# Antibody variants against a PPC domain-containing protein

The target was a PPC domain-containing protein from Desulfovibrionaceae.

Target sequence: MIVSEGRLGRVFVLRLGDGDRLPDAIEDFARTRGVEAALVAALGGLENGRLVTGPEDGRTMPPTAMLTAIDAVHEAAAVGTLFPGPDGTPRLHMHAALGRKGETKTGCVRPGLDVWKIFEVVVIEITGTDLARAKDPETGFELLGRKHG

Starting Fv, numbered sequentially along each chain: VH: DVQLQESGPSLVKPSQTLSLTCSVTGDLDLVQGLSWIRKFPGNRLEYMGYVFDAERNKYNPSLKSRISITRDTSKNQYYLDLNSVTTEDTATYYCANVLLDYWGQGTLVTVSA VL: DIVLTQSPATLSVTPGNSVSLSCRASQSVDNYFHWYQQKSHESPRLLIKYASTRLSGIPSRFRGRGRGTRFRLSINSVETEDFGMYFCQQFSYFPLTFGGGTKLEIK

The predicted pose of the binder on its target:
């Protein structure tokens, strides 16, 4: 278990629209406002892109991601976190549940997921933590760890 | 829409401090933090660093002991100080927002005896 | 520092023809990668963010692709206004670094 105690910072409410893409729009906003760490909650319409819907085999390291295409409009609910990446800028790790026609695809958001009409995002800044993302050699994932060790 | 404009001397002598100002007007929400970038003769671009405030800044390690980037929030101005310059610091200096999608016009600074 | 190597250094083209510019990174930068255009006596202009997303107002003849260490910028049916310098830039690792540029000139 890794634990870092922080404090609540600023709260932002964003309305994304057509032409905005995930995770880029949220990461760009965070960089523009100097937000290094945050909880992100969001909901709205998403289309076009891909989700990682799990590893193909949980026993193979590094695991091969299963990519599921999102090729139509879906109703989405998403939760993510922002923490500094290797350059010290915020990186979004977000999972979304995308519903359509009574079925749900759930997975990790990959670049190029388009907003359809409206996507409401709440960004809750976390200050005073010493956490960052770094690539883990075994899994290949950018895992959350301490900046200094 | 936002506008960034660099100002300062065009000629600086070796061993002096190069000091530039970036003034920001228009939609200030697009520029909260600010970056400095320079372009050497021969078209090589170098990212110098950024500032949000005294506690949130980062400098290119190649310039670490010589560079300071600061902000005056009341004037919407940002400052670059580069100490102990040599002729190798001759370049066009740009300010830009942190996303590097809004740039100033650039100002040529020549370091010459 | 991440080294970005652009090729070719100069690309001569007749207007109406298509071209492709290459940029290679010394290690993976994922899609944290931009393309810029710079014309004489102007500041750099961001064309493509995140390897493939055109900024508003950038003509559709510009297309970026790539991920990791290999990136390309394509310009279909080059117009006379497209001539100038093109730079790639990574922002996966600090310090941010730029490629050496490709000059696009009239043949």
């Amino acid at each position: 278990m890794i634990v870092s105690e922080g404090r609540l910072g600023r709260v932002f409410v964003l309305r994304l629209g057509d032409g905005d893409r995930l995770p880029d729009a949220i990461e760009d906003f965070a960089r523009t406002r100097g937000v290094e760490a945050a909880l992100v909650a969001a909901l709205g319409g998403l289309e076009n892109g891909r989700l990682v819907t799990g590893p193909e085999d949980g026993r193979t390291m590094p695991p091969t991601a299963m990519l599921t295409a999102i090729d139509a409009v879906h109703e989405a609910a998403a939760v993510g976190t922002l923490f500094p990446g290797p350059d010290g800028t915020p990186r979004l790790h977000m999972h979304a549940a995308l519903g359509r026609k009574g079925e749900t695809k759930t997975g990790c958001v990959r670049p190029g997921l388009d907003v359809w009409k409206i996507f409401e995002v709440v960004v809750i800044e976390i200050t005073g933590t010493d956490l960052a993302r770094a690539k883990d050699p075994e899994t290949g994932f950018e895992l959350l760890g301490r900046k200094h060790g | 829409d936002v506008q960034l404009q660099e100002s300062g001397p065009s000629l600086v002598k070796p061993s002096q401090t190069l000091s530039l100002t970036c003034s920001v007007t228009g939609d200030l929400d697009l520029v909260q933090g600010l970056s400095w970038i320079r372009k050497f003769p021969g078209n090589r671009l170098e990212y110098m660093g950024y500032v949000f405030d005294a506690e949130r800044n980062k400098y290119n390690p190649s310039l670490k002991s010589r560079i300071s980037i600061t902000r005056d929030t009341s004037k919407n101005q940002y400052y670059l100080d580069l100490n102990s310059v040599t002729t190798e610091d001759t370049a066009t200096y740009y300010c830009a927002n942190v996303l590097l999608d809004y740039w100033g016009q650039g100002t040529l600074v020549t370091v010459s005896a | 520092d991440i080294v970005l190597t652009q090729s070719p250094a100069t690309l001569s083209v007749t207007p109406g023809n298509s071209v492709s510019l290459s940029c290679r990174a010394s290690q993976s930068v994922d899609n944290y990668f931009h393309w810029y255009q710079q014309k004489s006596h102007e500041s750099p202009r961001l064309l493509i963010k995140y390897a493939s997303t055109r900024l508003s107002g950038i003509p559709s003849r510009f297309r970026g692709r790539g991920r990791g260490t290999r990136f390309r910028l394509s310009i279909n049916s080059v117009e006379t206004e497209d001539f100038g310098m093109y730079f790639c830039q990574q922002f996966s690792y600090f310090p941010l670094t730029f490629g050496g540029g490709t000059k696009l000139e009239i043949k």

Nothing was tested at the bench: all structures and effects on binding came from a computer model.

## Contacts with target R33 and the P86–R91 segment

The first mutant combined VH Q32E with VL Y93F. In the starting design, which served as the template, VH Q32 lay against target R33 and VL Y93 against target P86. Predicted binding stayed about where it was. The glutamate formed salt bridges with target R10 and R33, and the phenylalanine moved onto target D87. Losses elsewhere, including the hydrogen bond from VH K58 to the target D87 backbone, may have offset these gains.

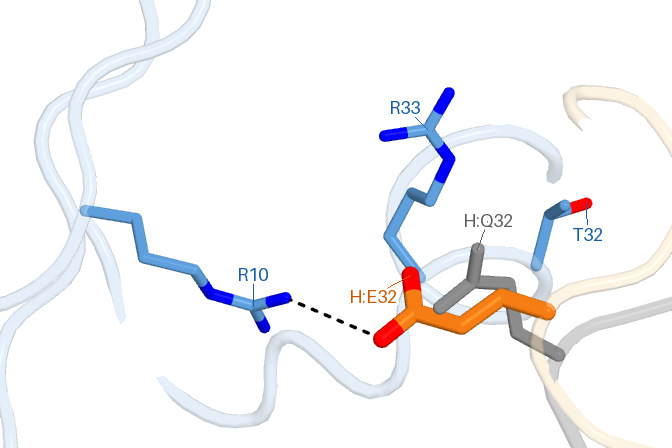
VH Q32E near target R10, T32 and R33, with the old side chain gray, the new one orange and target residues blue. The close-ups each come from a single predicted structure, whose polar contacts are dashed; the text follows the consensus of the predictions, so the two can differ.

VL S92N changed a residue whose backbone hydrogen-bonded to target D87 and R91. This mutant was predicted to grip the target more firmly and became the template. Asparagine kept both backbone bonds and reached target R91 with its side-chain amide, a plausible source of the gain.

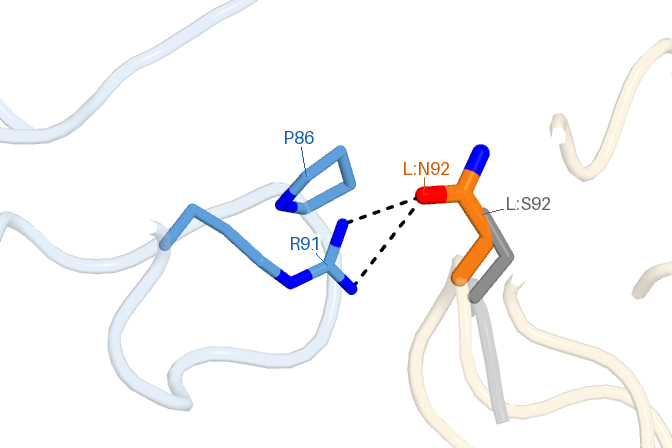
VL S92N beside target P86 and R91.

Next came VH L99K with VL N92D. The leucine had rested on target D28 and R31, while the asparagine bonded to target D87 and R91. The computed comparison favored the template by a wide margin. The mutant could not be placed reliably. Each new charge would have faced both acidic and basic target residues, so either might have been poorly accommodated.

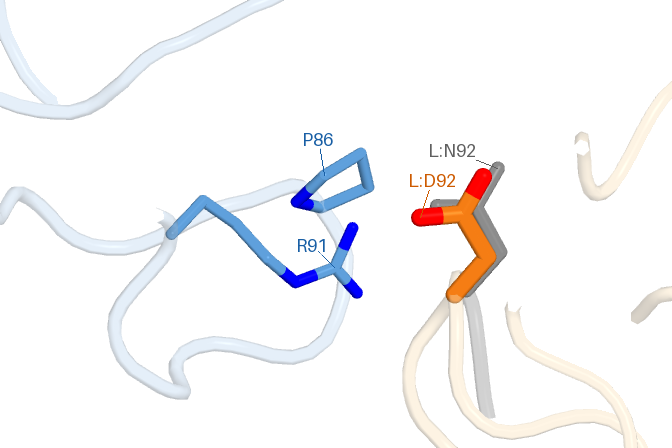
VL N92D near target P86 and R91, with the mutant superimposed on the template's pose.

## Around target G34 and the R31 helix

VH R56G removed an arginine that hydrogen-bonded to the backbone of target G34 but sat close to the similarly charged target R10. Modelled binding became much worse, and no dependable pose emerged. The arginine's reach and hydrogen bond apparently mattered more than any repulsion it caused.

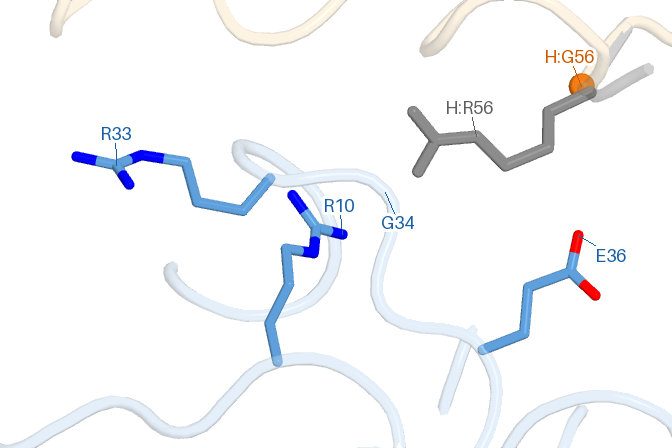
VH R56G near target R10, R33, G34 and E36, overlaid on the template's pose.

VH G33L was paired with VL L96R. The glycine had only grazed target T32, and the leucine had no consistent target contact. The pair yielded a firmer predicted grip, and both changes entered the template. VH L33 brushed target R31 through G34, and VL R96 brushed target T89. Meanwhile, VH D29, R56 and V98 settled against target R33, E36 and R31, respectively. The benefit may have come indirectly through such neighbors, and neither change could be credited alone.

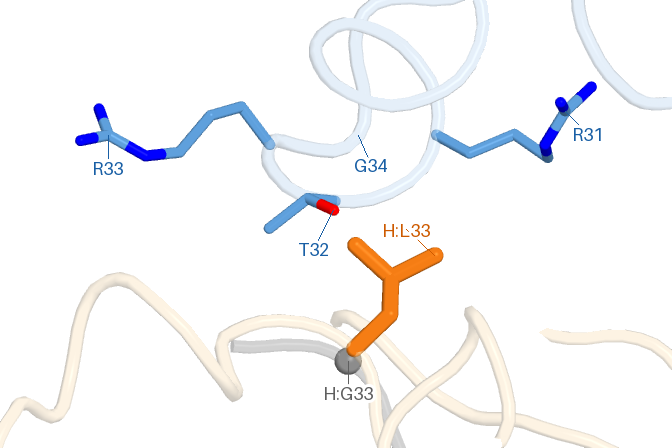
VH G33L alongside target R31, T32, R33 and G34.

## The light-chain loops and VH R56

VL F91R and VL F94N replaced aromatic rings lying on target R31 and D87, respectively. Against the template, this mutant was at a large predicted disadvantage. The pose shifted. The new arginine formed a salt bridge with target D87 but approached the positive charges of target R31 and R91, and the asparagine made only glancing contact. Lost ring packing probably contributed, perhaps compounded by repulsion.

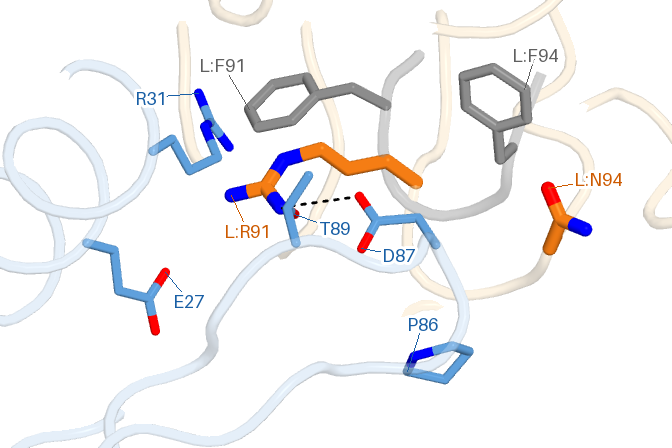
VL F91R and F94N among target E27, R31, P86, D87 and T89.

VL S52R and VL T53N both changed residues facing target R21, which the serine skimmed and the threonine contacted closely through packing and a hydrogen bond. Computed binding remained much the same, so the template was retained. The arginine found no lasting partner, while the asparagine bonded to target D24. One polar contact seemed to have substituted for another.

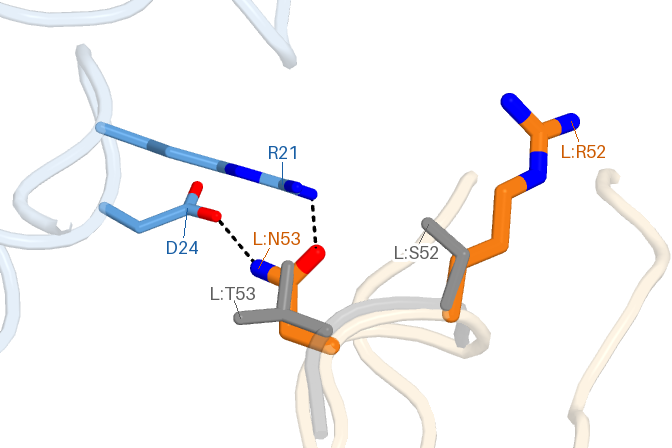
VL T53N and S52R near target R21 and D24.

VH L30I accompanied VH R56Y. The leucine had scarcely reached target T32, whereas the arginine engaged the target G34 backbone and E36. The mutant was expected to hold the target far less firmly, and its placement was uncertain. As with glycine, losing the arginine was a likely cause, although the isoleucine's effect could not be separated.

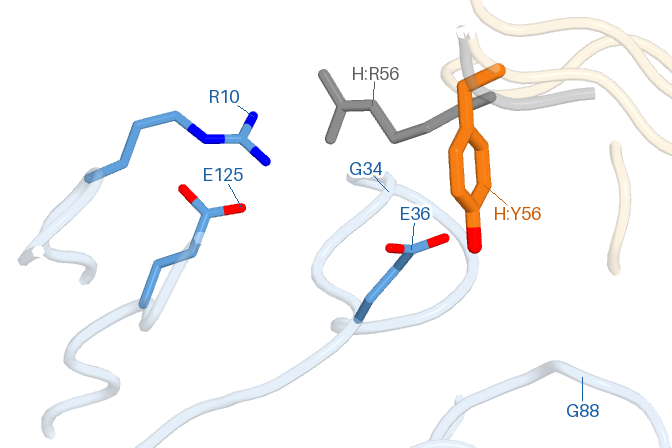
VH R56Y near target R10, G34, E36, G88 and E125, superimposed on the template's pose.

Another mutant carried VH L33S and VL Y32W. The leucine had lightly touched target R31 through G34; the tyrosine lay against target E27 and R91 and hydrogen-bonded to that glutamate. The prediction strongly favored the template, with no trustworthy pose for the mutant. Tryptophan lacks tyrosine's hydroxyl and needs more room, while serine fills less space than leucine. Either could have disturbed the fit.

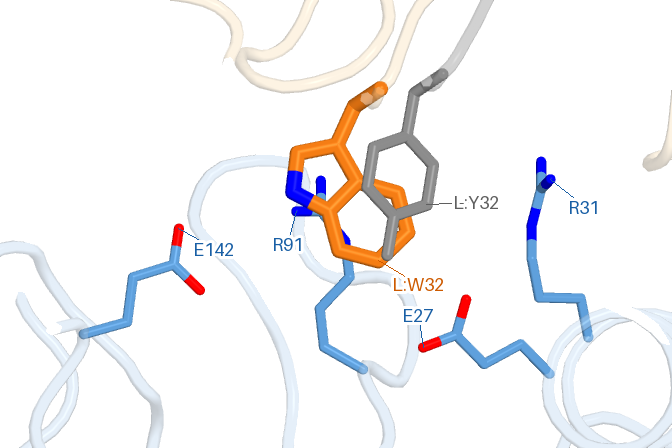
VL Y32W with target E27, R31, R91 and E142.

## Side chains surrounding target R31

VH Y50S and VL F91Q removed a ring at the fringe of target G88 and T89 and another resting on target R31. Predicted binding fell sharply. The serine made no stable contact, and the glutamine hydrogen-bonded to target D87 instead of covering R31. VH R56 gained a salt bridge with target E36, but new polar contacts again seemed a poor exchange for aromatic packing.

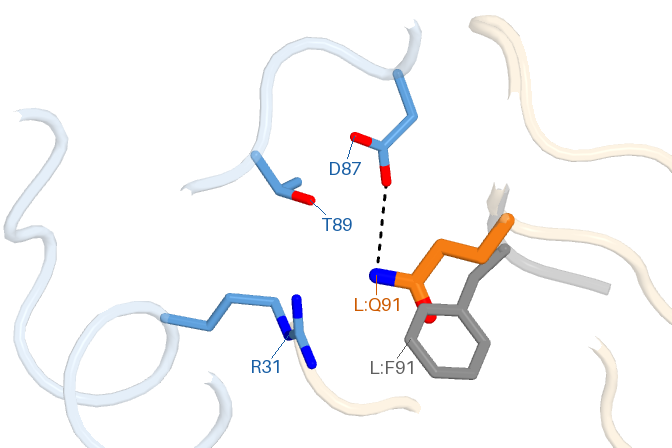
VL F91Q near target R31, D87 and T89.

VH L99F enlarged the side chain nestled against target D28 and R31. It yielded a much weaker modelled grip and no reliable binding arrangement. Because this change stood alone, it showed that hydrophobicity was not enough here. Together with the lysine mutant, it suggested a space suited to leucine's size and shape.

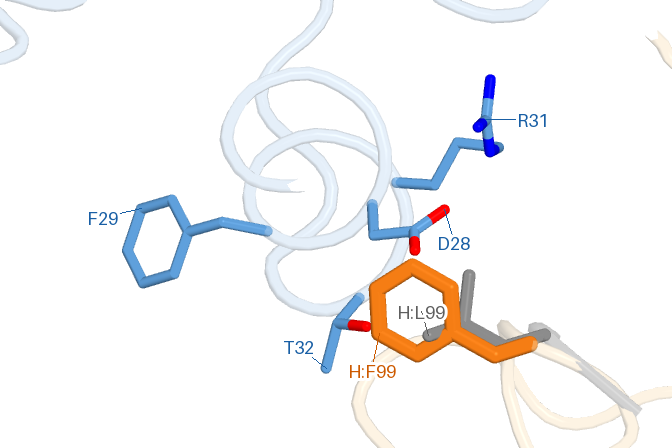
VH L99F near target D28, F29, R31 and T32, overlaid on the template's pose.

VH V98Q came with VL N92L. The valine had leaned on target R31, and the asparagine bonded to target D87 and R91. The template held a large computed advantage, and the mutant's position remained unresolved. A polar amide may have suited the valine's packing site poorly, or leucine may have fitted badly into the polar surroundings of VL 92.

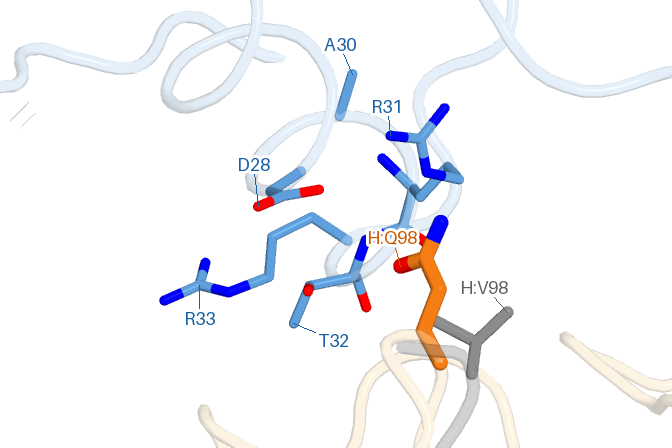
VH V98Q near target D28, A30, R31, T32 and R33, superimposed on the template's pose.

VH R56K and VL F91Y were conservative changes to the arginine at target G34 and E36 and the ring on target R31. Predicted binding became far worse, with no credible pose. Lysine keeps the charge but lacks arginine's flat, hydrogen-bonding guanidinium group, and tyrosine adds a hydroxyl that needs space and a partner. Either difference might have been responsible.

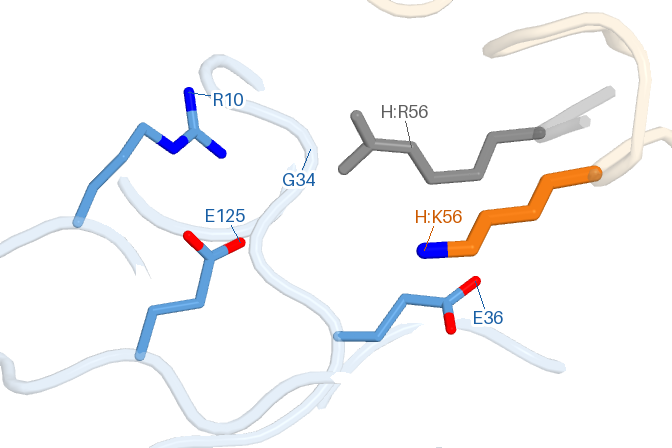
VH R56K with target R10, G34, E36 and E125.

## Contacts at target P86 and D28

VL Y93W enlarged the ring resting on target P86. The mutant was predicted to grip about as firmly as the template and was not adopted. Tryptophan stayed on the proline, although VL F91 lost its contact with target R31. As the phenylalanine mutant had suggested, this position seemed tolerant of different aromatic rings.

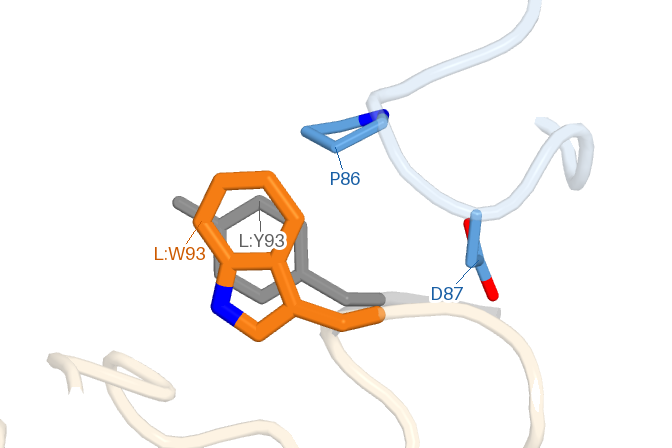
VL Y93W beside target P86 and D87.

VL K49Y replaced a framework lysine that formed a salt bridge with target D28. The modelled advantage lay heavily with the template, and the mutant found no convincing pose. A neutral, bulky ring could not supply that charge pairing, which suggested that this residue mattered despite lying outside the CDRs.

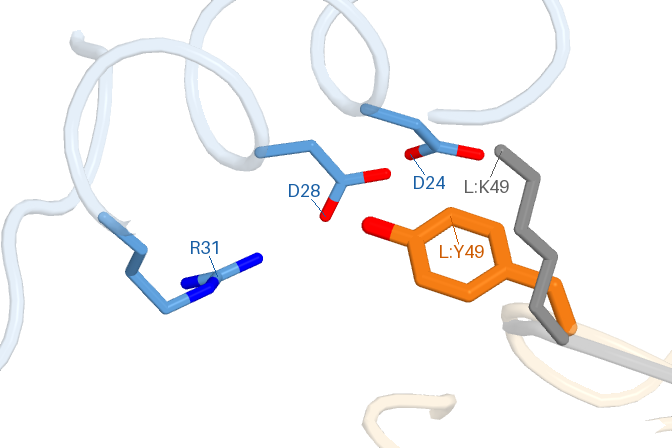
VL K49Y near target D24, D28 and R31, overlaid on the template's pose.

## Target R91 and the R31–R33 stretch

VH V98I and VL N92G changed the valine on target R31 and the asparagine bonded to target D87 and R91. Predicted binding improved, and this mutant became the template. Isoleucine stayed on target R31, while glycine kept only the backbone bond to target R91, so the asparagine's side chain was dispensable in this combination. VH R56 no longer crowded target R10, although VL R96 drew near the like-charged target R31. Fuller packing by isoleucine or backbone freedom from glycine could have explained the gain.

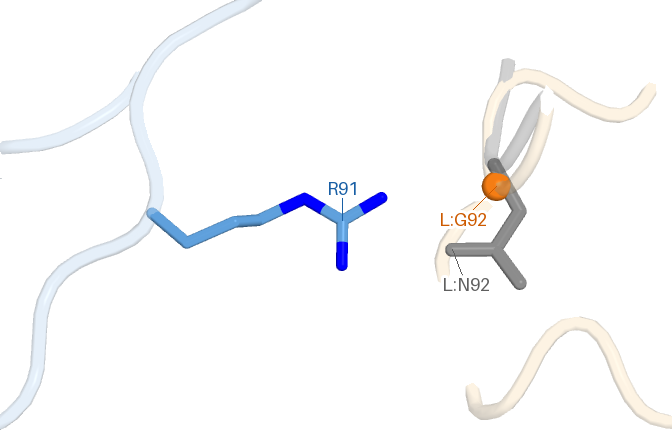
VL N92G beside target R91.

VH Q32W replaced the glutamine lying against target R33. It yielded a weaker predicted grip than the template, even though tryptophan spread across target R10, T32 and R33. The contacts did not explain the decline.

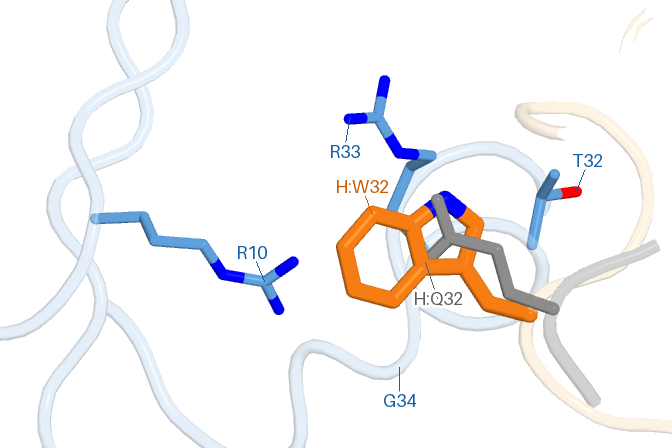
VH Q32W near target R10, T32, R33 and G34.

## The interface as a whole

The best design carried VH G33L and V98I with VL S92G and L96R. It was predicted to bind far better than the starting Fv, with a confidently modelled interface.

Its sequence was: VH: DVQLQESGPSLVKPSQTLSLTCSVTGDLDLVQLLSWIRKFPGNRLEYMGYVFDAERNKYNPSLKSRISITRDTSKNQYYLDLNSVTTEDTATYYCANILLDYWGQGTLVTVSA VL: DIVLTQSPATLSVTPGNSVSLSCRASQSVDNYFHWYQQKSHESPRLLIKYASTRLSGIPSRFRGRGRGTRFRLSINSVETEDFGMYFCQQFGYFPRTFGGGTKLEIK

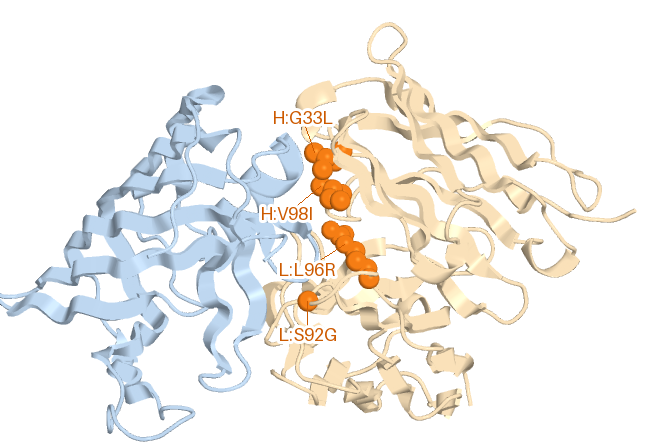
The final complex, with the target pale blue, the binder pale orange and side chains that differ from the start shown as orange spheres.

The predictions favored close, nonpolar packing around target R31, with leucine at VH 99, isoleucine or valine at VH 98 and phenylalanine at VL 91. They also favored lysine at VL 49 for target D28 and arginine at VH 56 for target G34 and E36. VL Y32 and Y50 supplied rings and hydrogen bonds at target E27 and D28, and VL F94 covered target D87, though none was changed alone.

At VL 92, the favored designs used asparagine or glycine and kept the backbone bond to target R91. Leucine at VH 33 and arginine at VL 96 were supported only as a pair. VL 52, 53 and 93 appeared more forgiving.

The predictions argued against large rings at VH 32 or 99, against replacing VH R56 or VL K49, and against trading aromatic packing for polar contacts. On this highly charged surface, an extra salt bridge did not by itself mean stronger predicted binding.